The target is a bacterial plasmid stabilization system protein: MYQVIVLPKALKDLSNLDKSIAKRVTDKLMWLSDKIETINPLALKSNLSGFYKLKIGGYRALYDIDHIKKIIYVHKIGHRKEIYKY

The binder starts as this nanobody: QVQLQESGGGLVQAGGSLKLSCTASGLTFGINHMGWFRQIARKKREFVASIFVRGGLTNYLDSVKGRFIISRDDAKNTLYLQMNSLKPEDTAVYYCAAAVYDREGGSLVLRLYWGQGTQVTVSS

Computed backbone of the complex, before any changes:
Amino acid sequence: MYQVIVLPKALKDLSNLDKSIAKRVTDKLMWLSDKIETINPLALKSNLSGFYKLKIGGYRALYDIDHIKKIIYVHKIGHRKEIYKY
Amino acid sequence: QVQLQESGGGLVQAGGSLKLSCTASGLTFGINHMGWFRQIARKKREFVASIFVRGGLTNYLDSVKGRFIISRDDAKNTLYLQMNSLKPEDTAVYYCAAAVYDREGGSLVLRLYWGQGTQVTVSS
């Protein structure tokens, strides 16, 4: 089981979301924690800068993975149109 | 040292009820979010129900709505799942999950934890 850590900037992002959206994002992060162990990690591909995107409706969570420590680090959470602006 | 311990699983006849509990211990700060997942044999874990601690917003898997009730006791850091009108299809290992406030390098973070699971078996 990979541990998910929502880093300080992403935690700030999460706290600023509507409660219903924040709940859905957190449910999806728990899903990711379980799913990542059932997929071949070598088959995962990042698009840019070594980050992956988790889709939650119109929102995205940007994360990377430390496969040695088995940790998923969540760096940013935001609307898909704004996720790269900051 | 955060730990989640499930209890309340067992064998029950179809139409019966069970109440699951999950107690969180080793907390430094608090809990943001808690939920229940289940693993049906030979399948991946599926979401069952969740509760957002602040504001008490809940969410349910469609197939359990009206039958399962998620609740919590803030003073005891305990999550409950009341399961009514149980069906053989509800047979699974039920896992508690929590998003817990913690620290990383002096900064506040959220860490996600899982319990070890409790077996629920519904006989026809």

The site spans a target strand, Q3 to V6, and neighbouring helices that present hydrophobic L11, L29 and M30 and charged K19, K23, D27 and D34. The nanobody, numbered sequentially along its chain, lays CDR3 along the strand, with backbone hydrogen bonds from L110 and L112 to target V6 and V4. CDR1 and CDR2 face the helical stretch around target K23, while framework residues reach target M30 and D34. All structures and binding outcomes here are computed predictions, with nothing measured at the bench. Each design is compared with the baseline, the best design so far, and every replacement is in the binder.

What happens with E104L and L110R, given that E104 only grazes target I5, while L110 pairs with target V6 and packs against V6 and L11? The design badly underperforms in silico, and no reliable pose emerges. A charged arginine probably suits that hydrophobic patch poorly, though the two replacements cannot be separated.

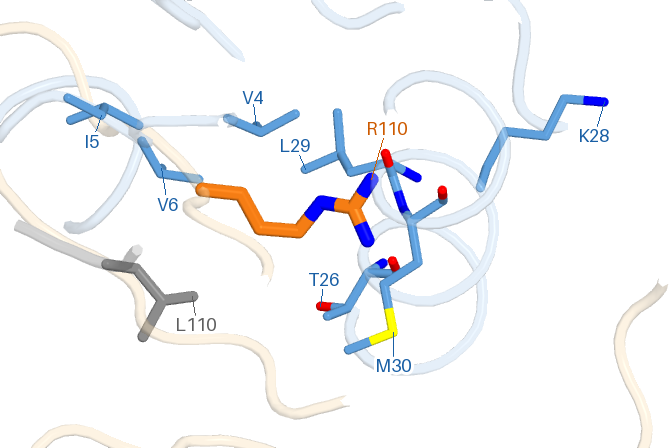
L110R is overlaid on the earlier pose near target V4, I5 and V6, with the old side chain gray, the new one orange and target residues blue. Each close-up shows one of several predicted models, with close polar atoms joined by dashes; only those that persist from model to model count as bonds in the text.

How about R54E with L108K, where R54 has no lasting contact and L108 rests on target L11? The modelled interaction gets much stronger, and this becomes the baseline. K108 still rests on target L11, E54 brushes target K19, and binder L57 loses its packing against target K23. Turning a positive charge negative near the target's lysines plausibly helps, but either replacement could be responsible.

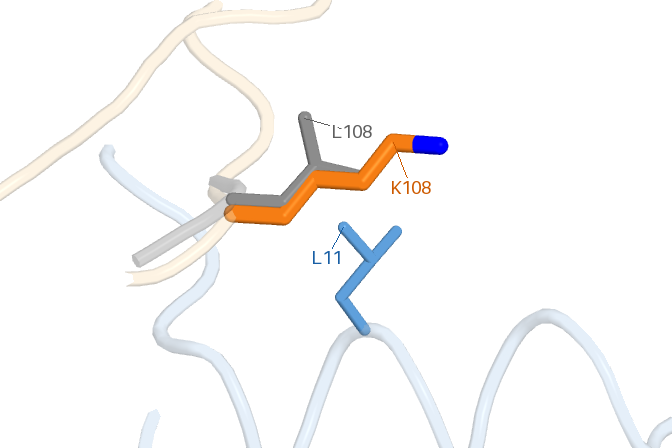
L108K is shown beside target L11.

What do L57E and L110G do, when L57 lies against target K19 and L110 against target V6 and L11? Predicted binding weakens sharply, and the complex has no dependable pose. Glycine can still form backbone hydrogen bonds, but it offers no side chain for packing and may loosen the strand. L57E could also contribute.

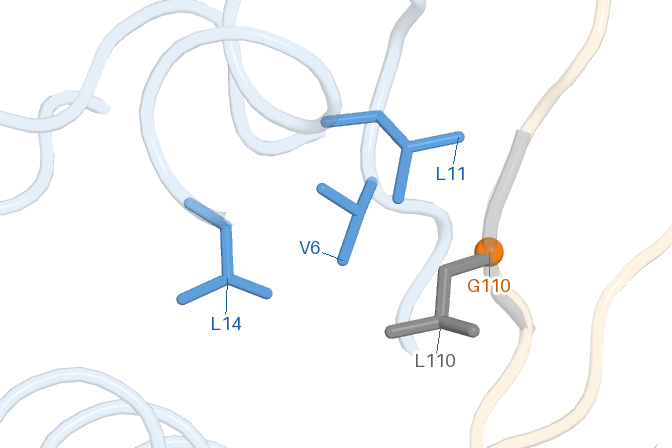
L110G is shown with target V6, L11 and L14.

Suppose D102S, at a position without a steady contact, accompanies K108L, which restores leucine against target L11: what follows? This design underperforms in silico. S102 makes no steady contact either, L108 keeps the packing, and binder R111 gains a hydrogen bond to target Q3. These contacts do not explain the decline, and the baseline keeps D102 and K108.

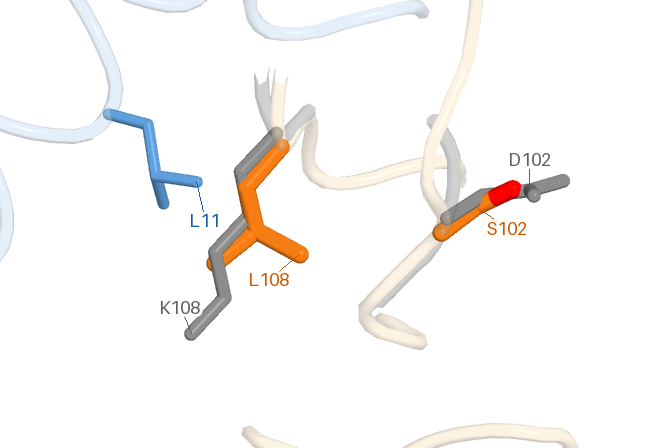
K108L and D102S are shown with target L11.

Y113 only skims target Q3, so what comes of Y113Q alone? The modelled interaction gets far weaker, with no trustworthy pose. So light a contact hardly accounts for this; perhaps the aromatic ring supports the shape of CDR3.

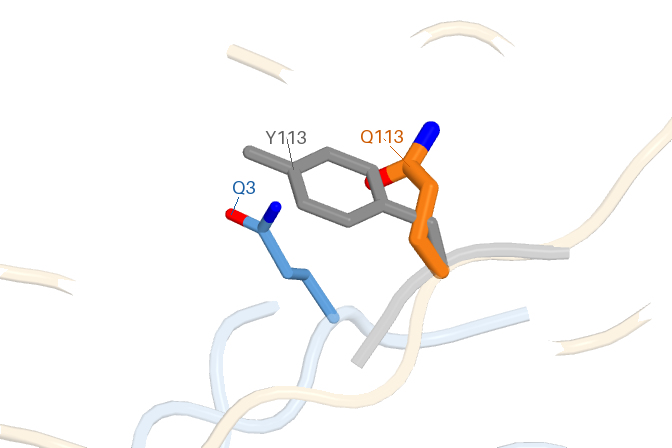
Y113Q is overlaid on the earlier pose beside target Q3.

Where does A98P with L110E lead, given that A98 grazes target M30 and L110 sits on target V6 and L11? It falls far below the baseline in silico and cannot be placed with confidence. Glutamate brings charge to a nonpolar patch and proline restricts the backbone, so either could disrupt CDR3.

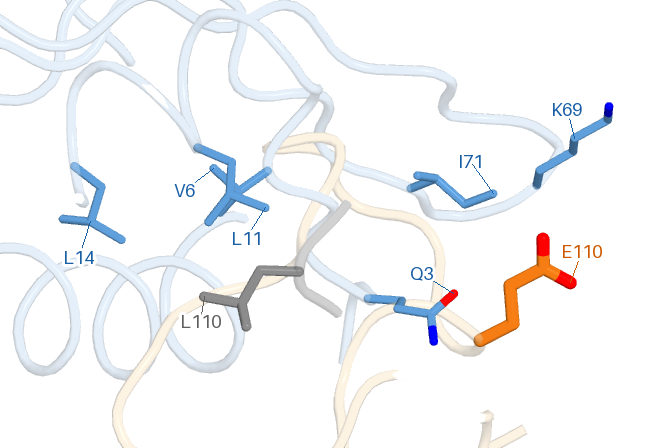
L110E is overlaid on the earlier pose near target V6, L11 and L14.

What about A99D, where the alanine lightly touches target T26 and M30? The design underperforms heavily in silico, leaving the pose uncertain. Aspartate is larger and charged, and probably pays for shedding water beside the methionine.

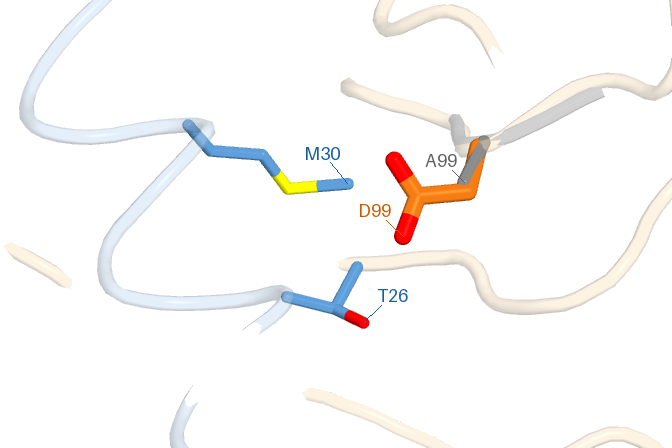
A99D is overlaid on the earlier pose beside target T26 and M30.

In the baseline, S50 hydrogen bonds to target K23, so how does S50I fare? The modelled interaction weakens greatly, and no convincing pose remains. Isoleucine removes the hydroxyl and adds branched bulk, a likely mismatch for this polar spot.

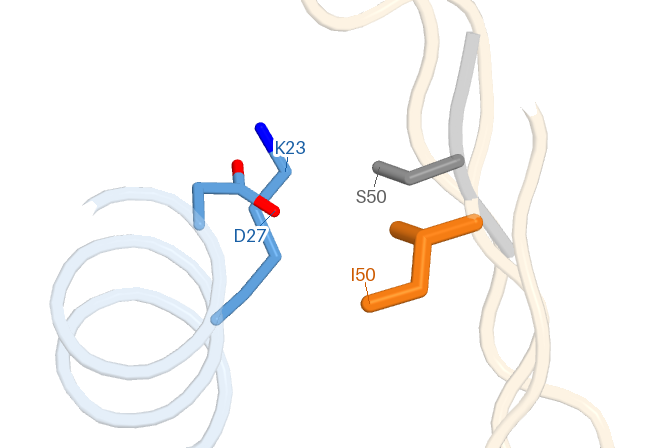
S50I is shown with target K23 and D27.

H33 packs against target K23, T26 and M30 and hydrogen bonds to target D27, while L57 touches target K19. What do H33N and L57I bring? The design outperforms by a wide margin in silico and becomes the baseline. N33 hydrogen bonds to both target T26 and D27 and still packs against T26 and M30. I57 reaches target K19 and K23, and binder W114 gains packing on target D34. The compact amide seems to fit the helix's polar groups, and isoleucine the lysines' hydrocarbon stems, though the credit belongs to the pair.

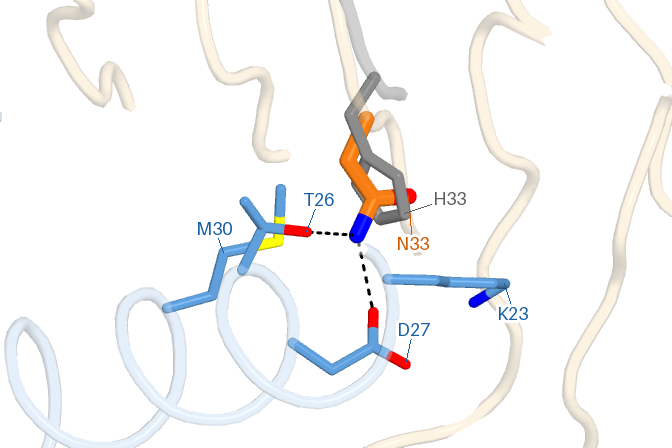
H33N is shown with target K23, T26, D27 and M30.

How does Y113Q behave on this new baseline, where the tyrosine still just skims target Q3? Again the modelled interaction is much weaker. The binder takes a different pose, and Q113 holds no steady contact. This fits a structural role for the tyrosine.

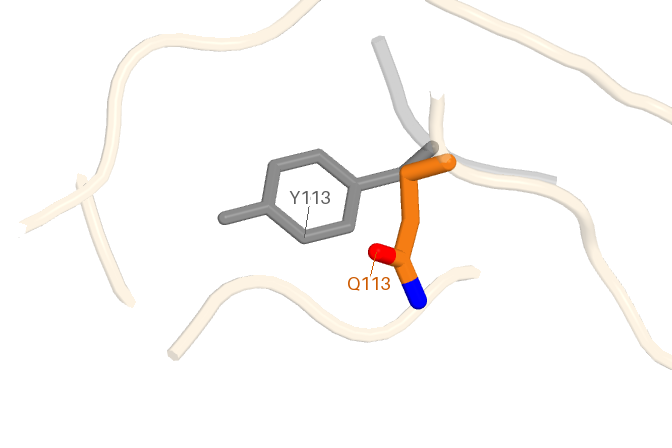
Y113Q is shown with the old binder laid onto the new pose.

S50 now hydrogen bonds to target K23 and D27, and T58 grazes target K23. What would you expect of S50R with T58V? In silico, it underperforms severely. R50 forms a salt bridge with target D27 but lies near the like charge of target K23, and V58 has no lasting contact. Some packing appears elsewhere, yet binder N33 loses both hydrogen bonds, suggesting that the long arginine upsets the polar network.

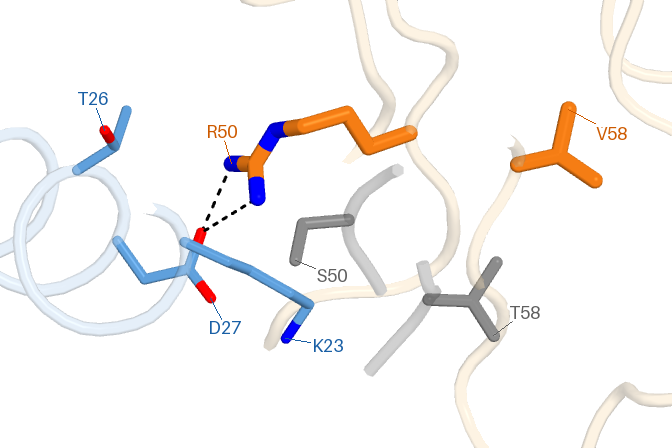
S50R and T58V are shown with target K23, T26 and D27.

And E54Q with S107L, where E54 lies against target K19 and S107 against target P8? Predicted binding drops steeply. The pose changes, and neither new residue keeps a steady contact. Lost attraction to the lysine, extra bulk at the proline, or both may be the cause.

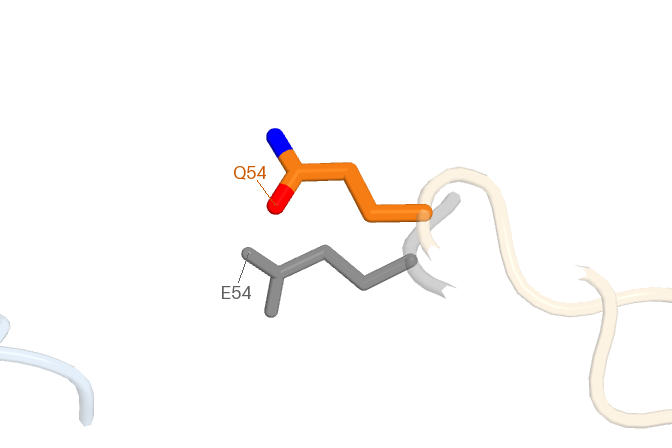
E54Q is shown with the old binder superimposed on the new pose.

What results from L110R with Y113G, replacing the leucine paired with target V6 and the tyrosine at the edge of target Q3? The modelled interaction becomes far weaker, without a reliable pose. Every design replacing L110 so far fares this way, which suggests that its hydrophobic packing matters, although each carries a second replacement.

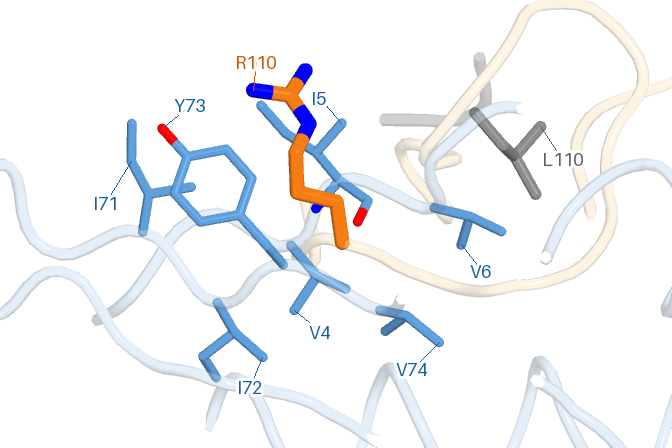
L110R is overlaid on the earlier pose near target V4, I5, V6 and Y73.

N33 hydrogen bonds to target T26 and D27, and F52 covers target K19, A22 and K23. How do N33D and F52Y compare? They underperform greatly in silico. D33 keeps the bond to target T26 and forms a salt bridge with target K23, but sits close to the negative target D27. Y52 packs against target K23 alone. Repulsion and lost packing plausibly outweigh the new bridge.

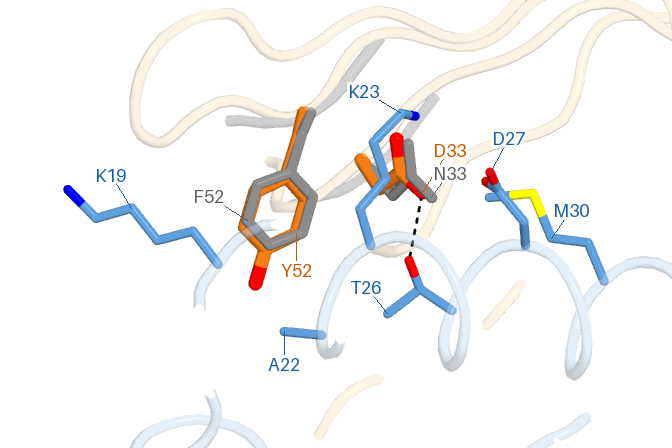
N33D and F52Y are shown with target K19, A22, K23, T26 and D27.

What does R111K do, where the arginine packs against target I5? The modelled interaction gets stronger, and K111 joins the baseline. Lysine keeps the charge and the packing on target I5, while binder W114 loses its packing on target M30. The contacts offer no clear reason for the gain.

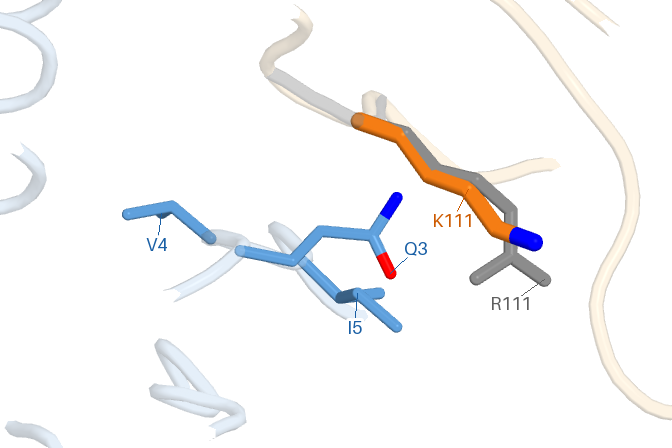
R111K is shown with target Q3, V4 and I5.

What if N33H and I57L restore the starting residues, where N33 bonds to target T26 and D27 and I57 spans target K19 and K23? The design trails the baseline by a long way in silico. H33 hydrogen bonds only to target D27, and L57 touches target K19 and S20. Binder F52 also loses its packing on target A22, and W114 trades target D34 for M30. This supports the N33 and I57 pair without separating them.

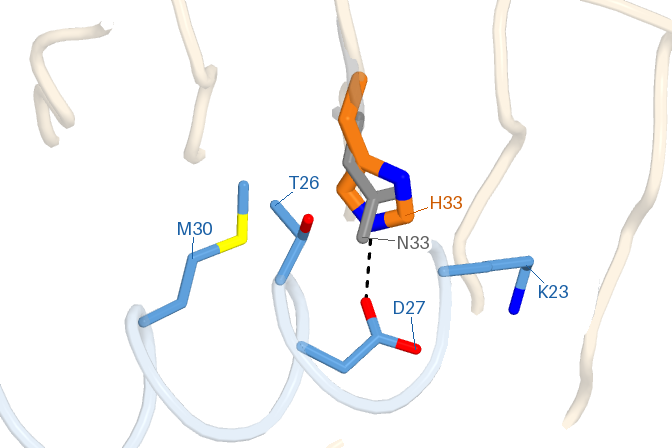
N33H is shown with target K23, T26, D27 and M30.

Starting from those same contacts, what happens when N33I and I57S swap which position is polar? The modelled interaction weakens markedly. I33 merely packs against target T26, S57 hydrogen bonds to target K23, and binder E54 loses its packing on target K19. The helix appears to prefer hydrogen bonds from position 33 and nonpolar bulk from position 57.

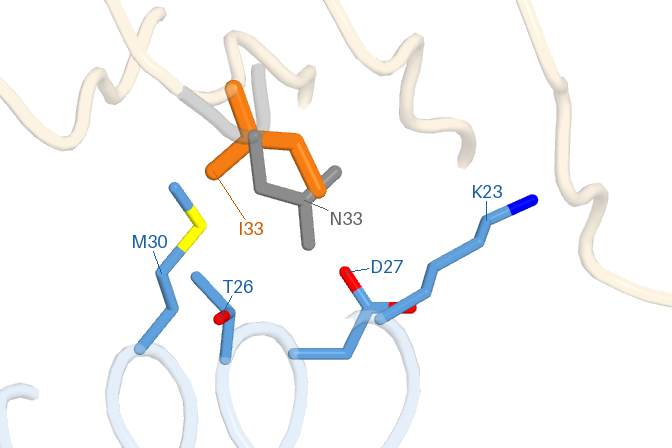
N33I is shown with target K23, T26, D27 and M30.

How does I57V with Y101W turn out, given I57 on target K19 and K23 and Y101 on target L11? It underperforms by a large margin in silico. W101 keeps its contact, but V57 only brushes target K23. Despite gains at binder Y113 and W114, E54 and V109 lose their packing on target K19 and P8, respectively. Valine may be too short, or tryptophan may shift CDR3.

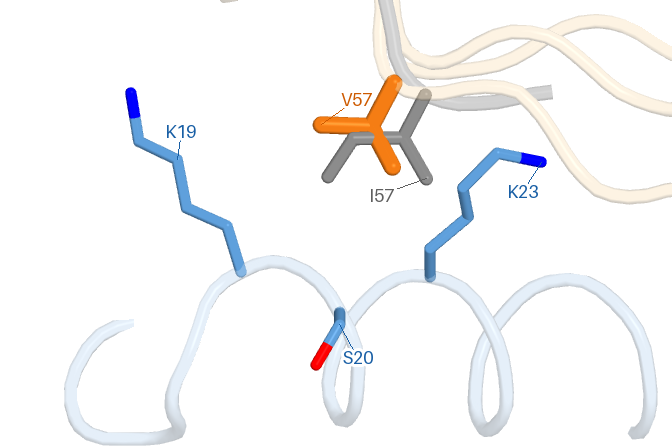
I57V is shown with target K19, S20 and K23.

What about I57R alone, replacing the isoleucine that lies across those two target lysines? The modelled interaction gets much weaker. R57 makes only glancing contact with target K19, S20 and K23, probably because its positive charge keeps it from settling against the lysines.

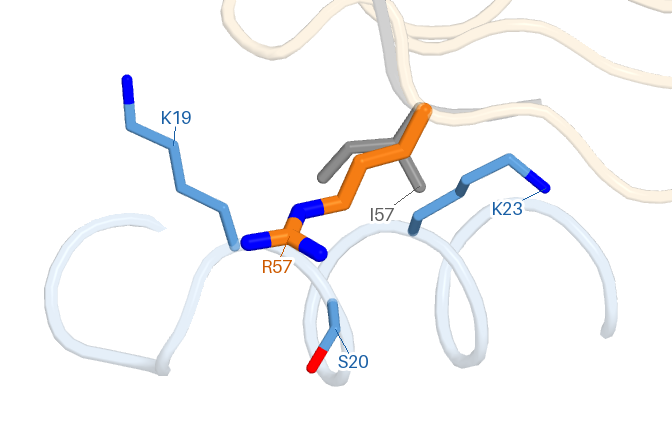
I57R is shown with target K19, S20 and K23.

The best design carries H33N, R54E, L57I, L108K and R111K, has a confidently predicted interface, and far outperforms the start in silico: QVQLQESGGGLVQAGGSLKLSCTASGLTFGINNMGWFRQIARKKREFVASIFVEGGITNYLDSVKGRFIISRDDAKNTLYLQMNSLKPEDTAVYYCAAAVYDREGGSKVLKLYWGQGTQVTVSS

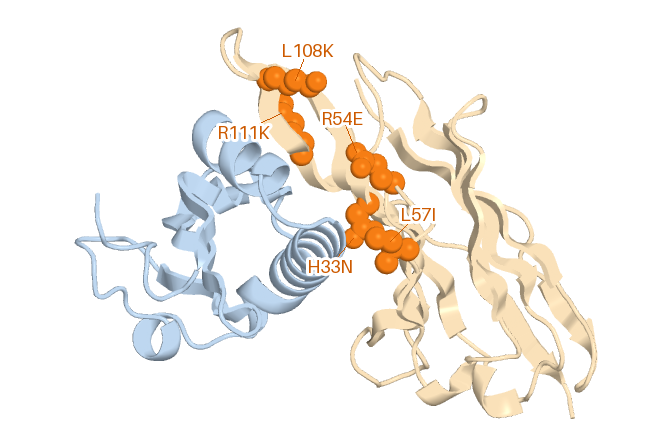
The whole final complex shows the target in pale blue and the binder in pale orange, with side chains that differ from the start as orange spheres.

So what does this target want? The predictions favor a CDR3 that pairs with the target strand, with leucines at 110 and 112 on target V6 and V4, supported by V109 and K111 on target I5 and Y101 on target L11. Binder F37, A97 and L112 give target M30 hydrophobic cover, while R45 forms a salt bridge with target D34 and W114 hydrogen bonds to target S33, although these five positions are never varied.

Along the helix, the predictions favor small, neutral hydrogen bonders, N33 and S50, facing target K23, T26 and D27. They also favor nonpolar F52 and I57 against target K19 and K23, with E54 forming a salt bridge to target K19. They disfavor designs that put charge at binder position 33, 57, 99 or 110, add bulk at 50, or replace Y113, which seems to matter despite its faint contact. Where target K23 and D27 sit side by side, a charge that attracts one risks repelling the other.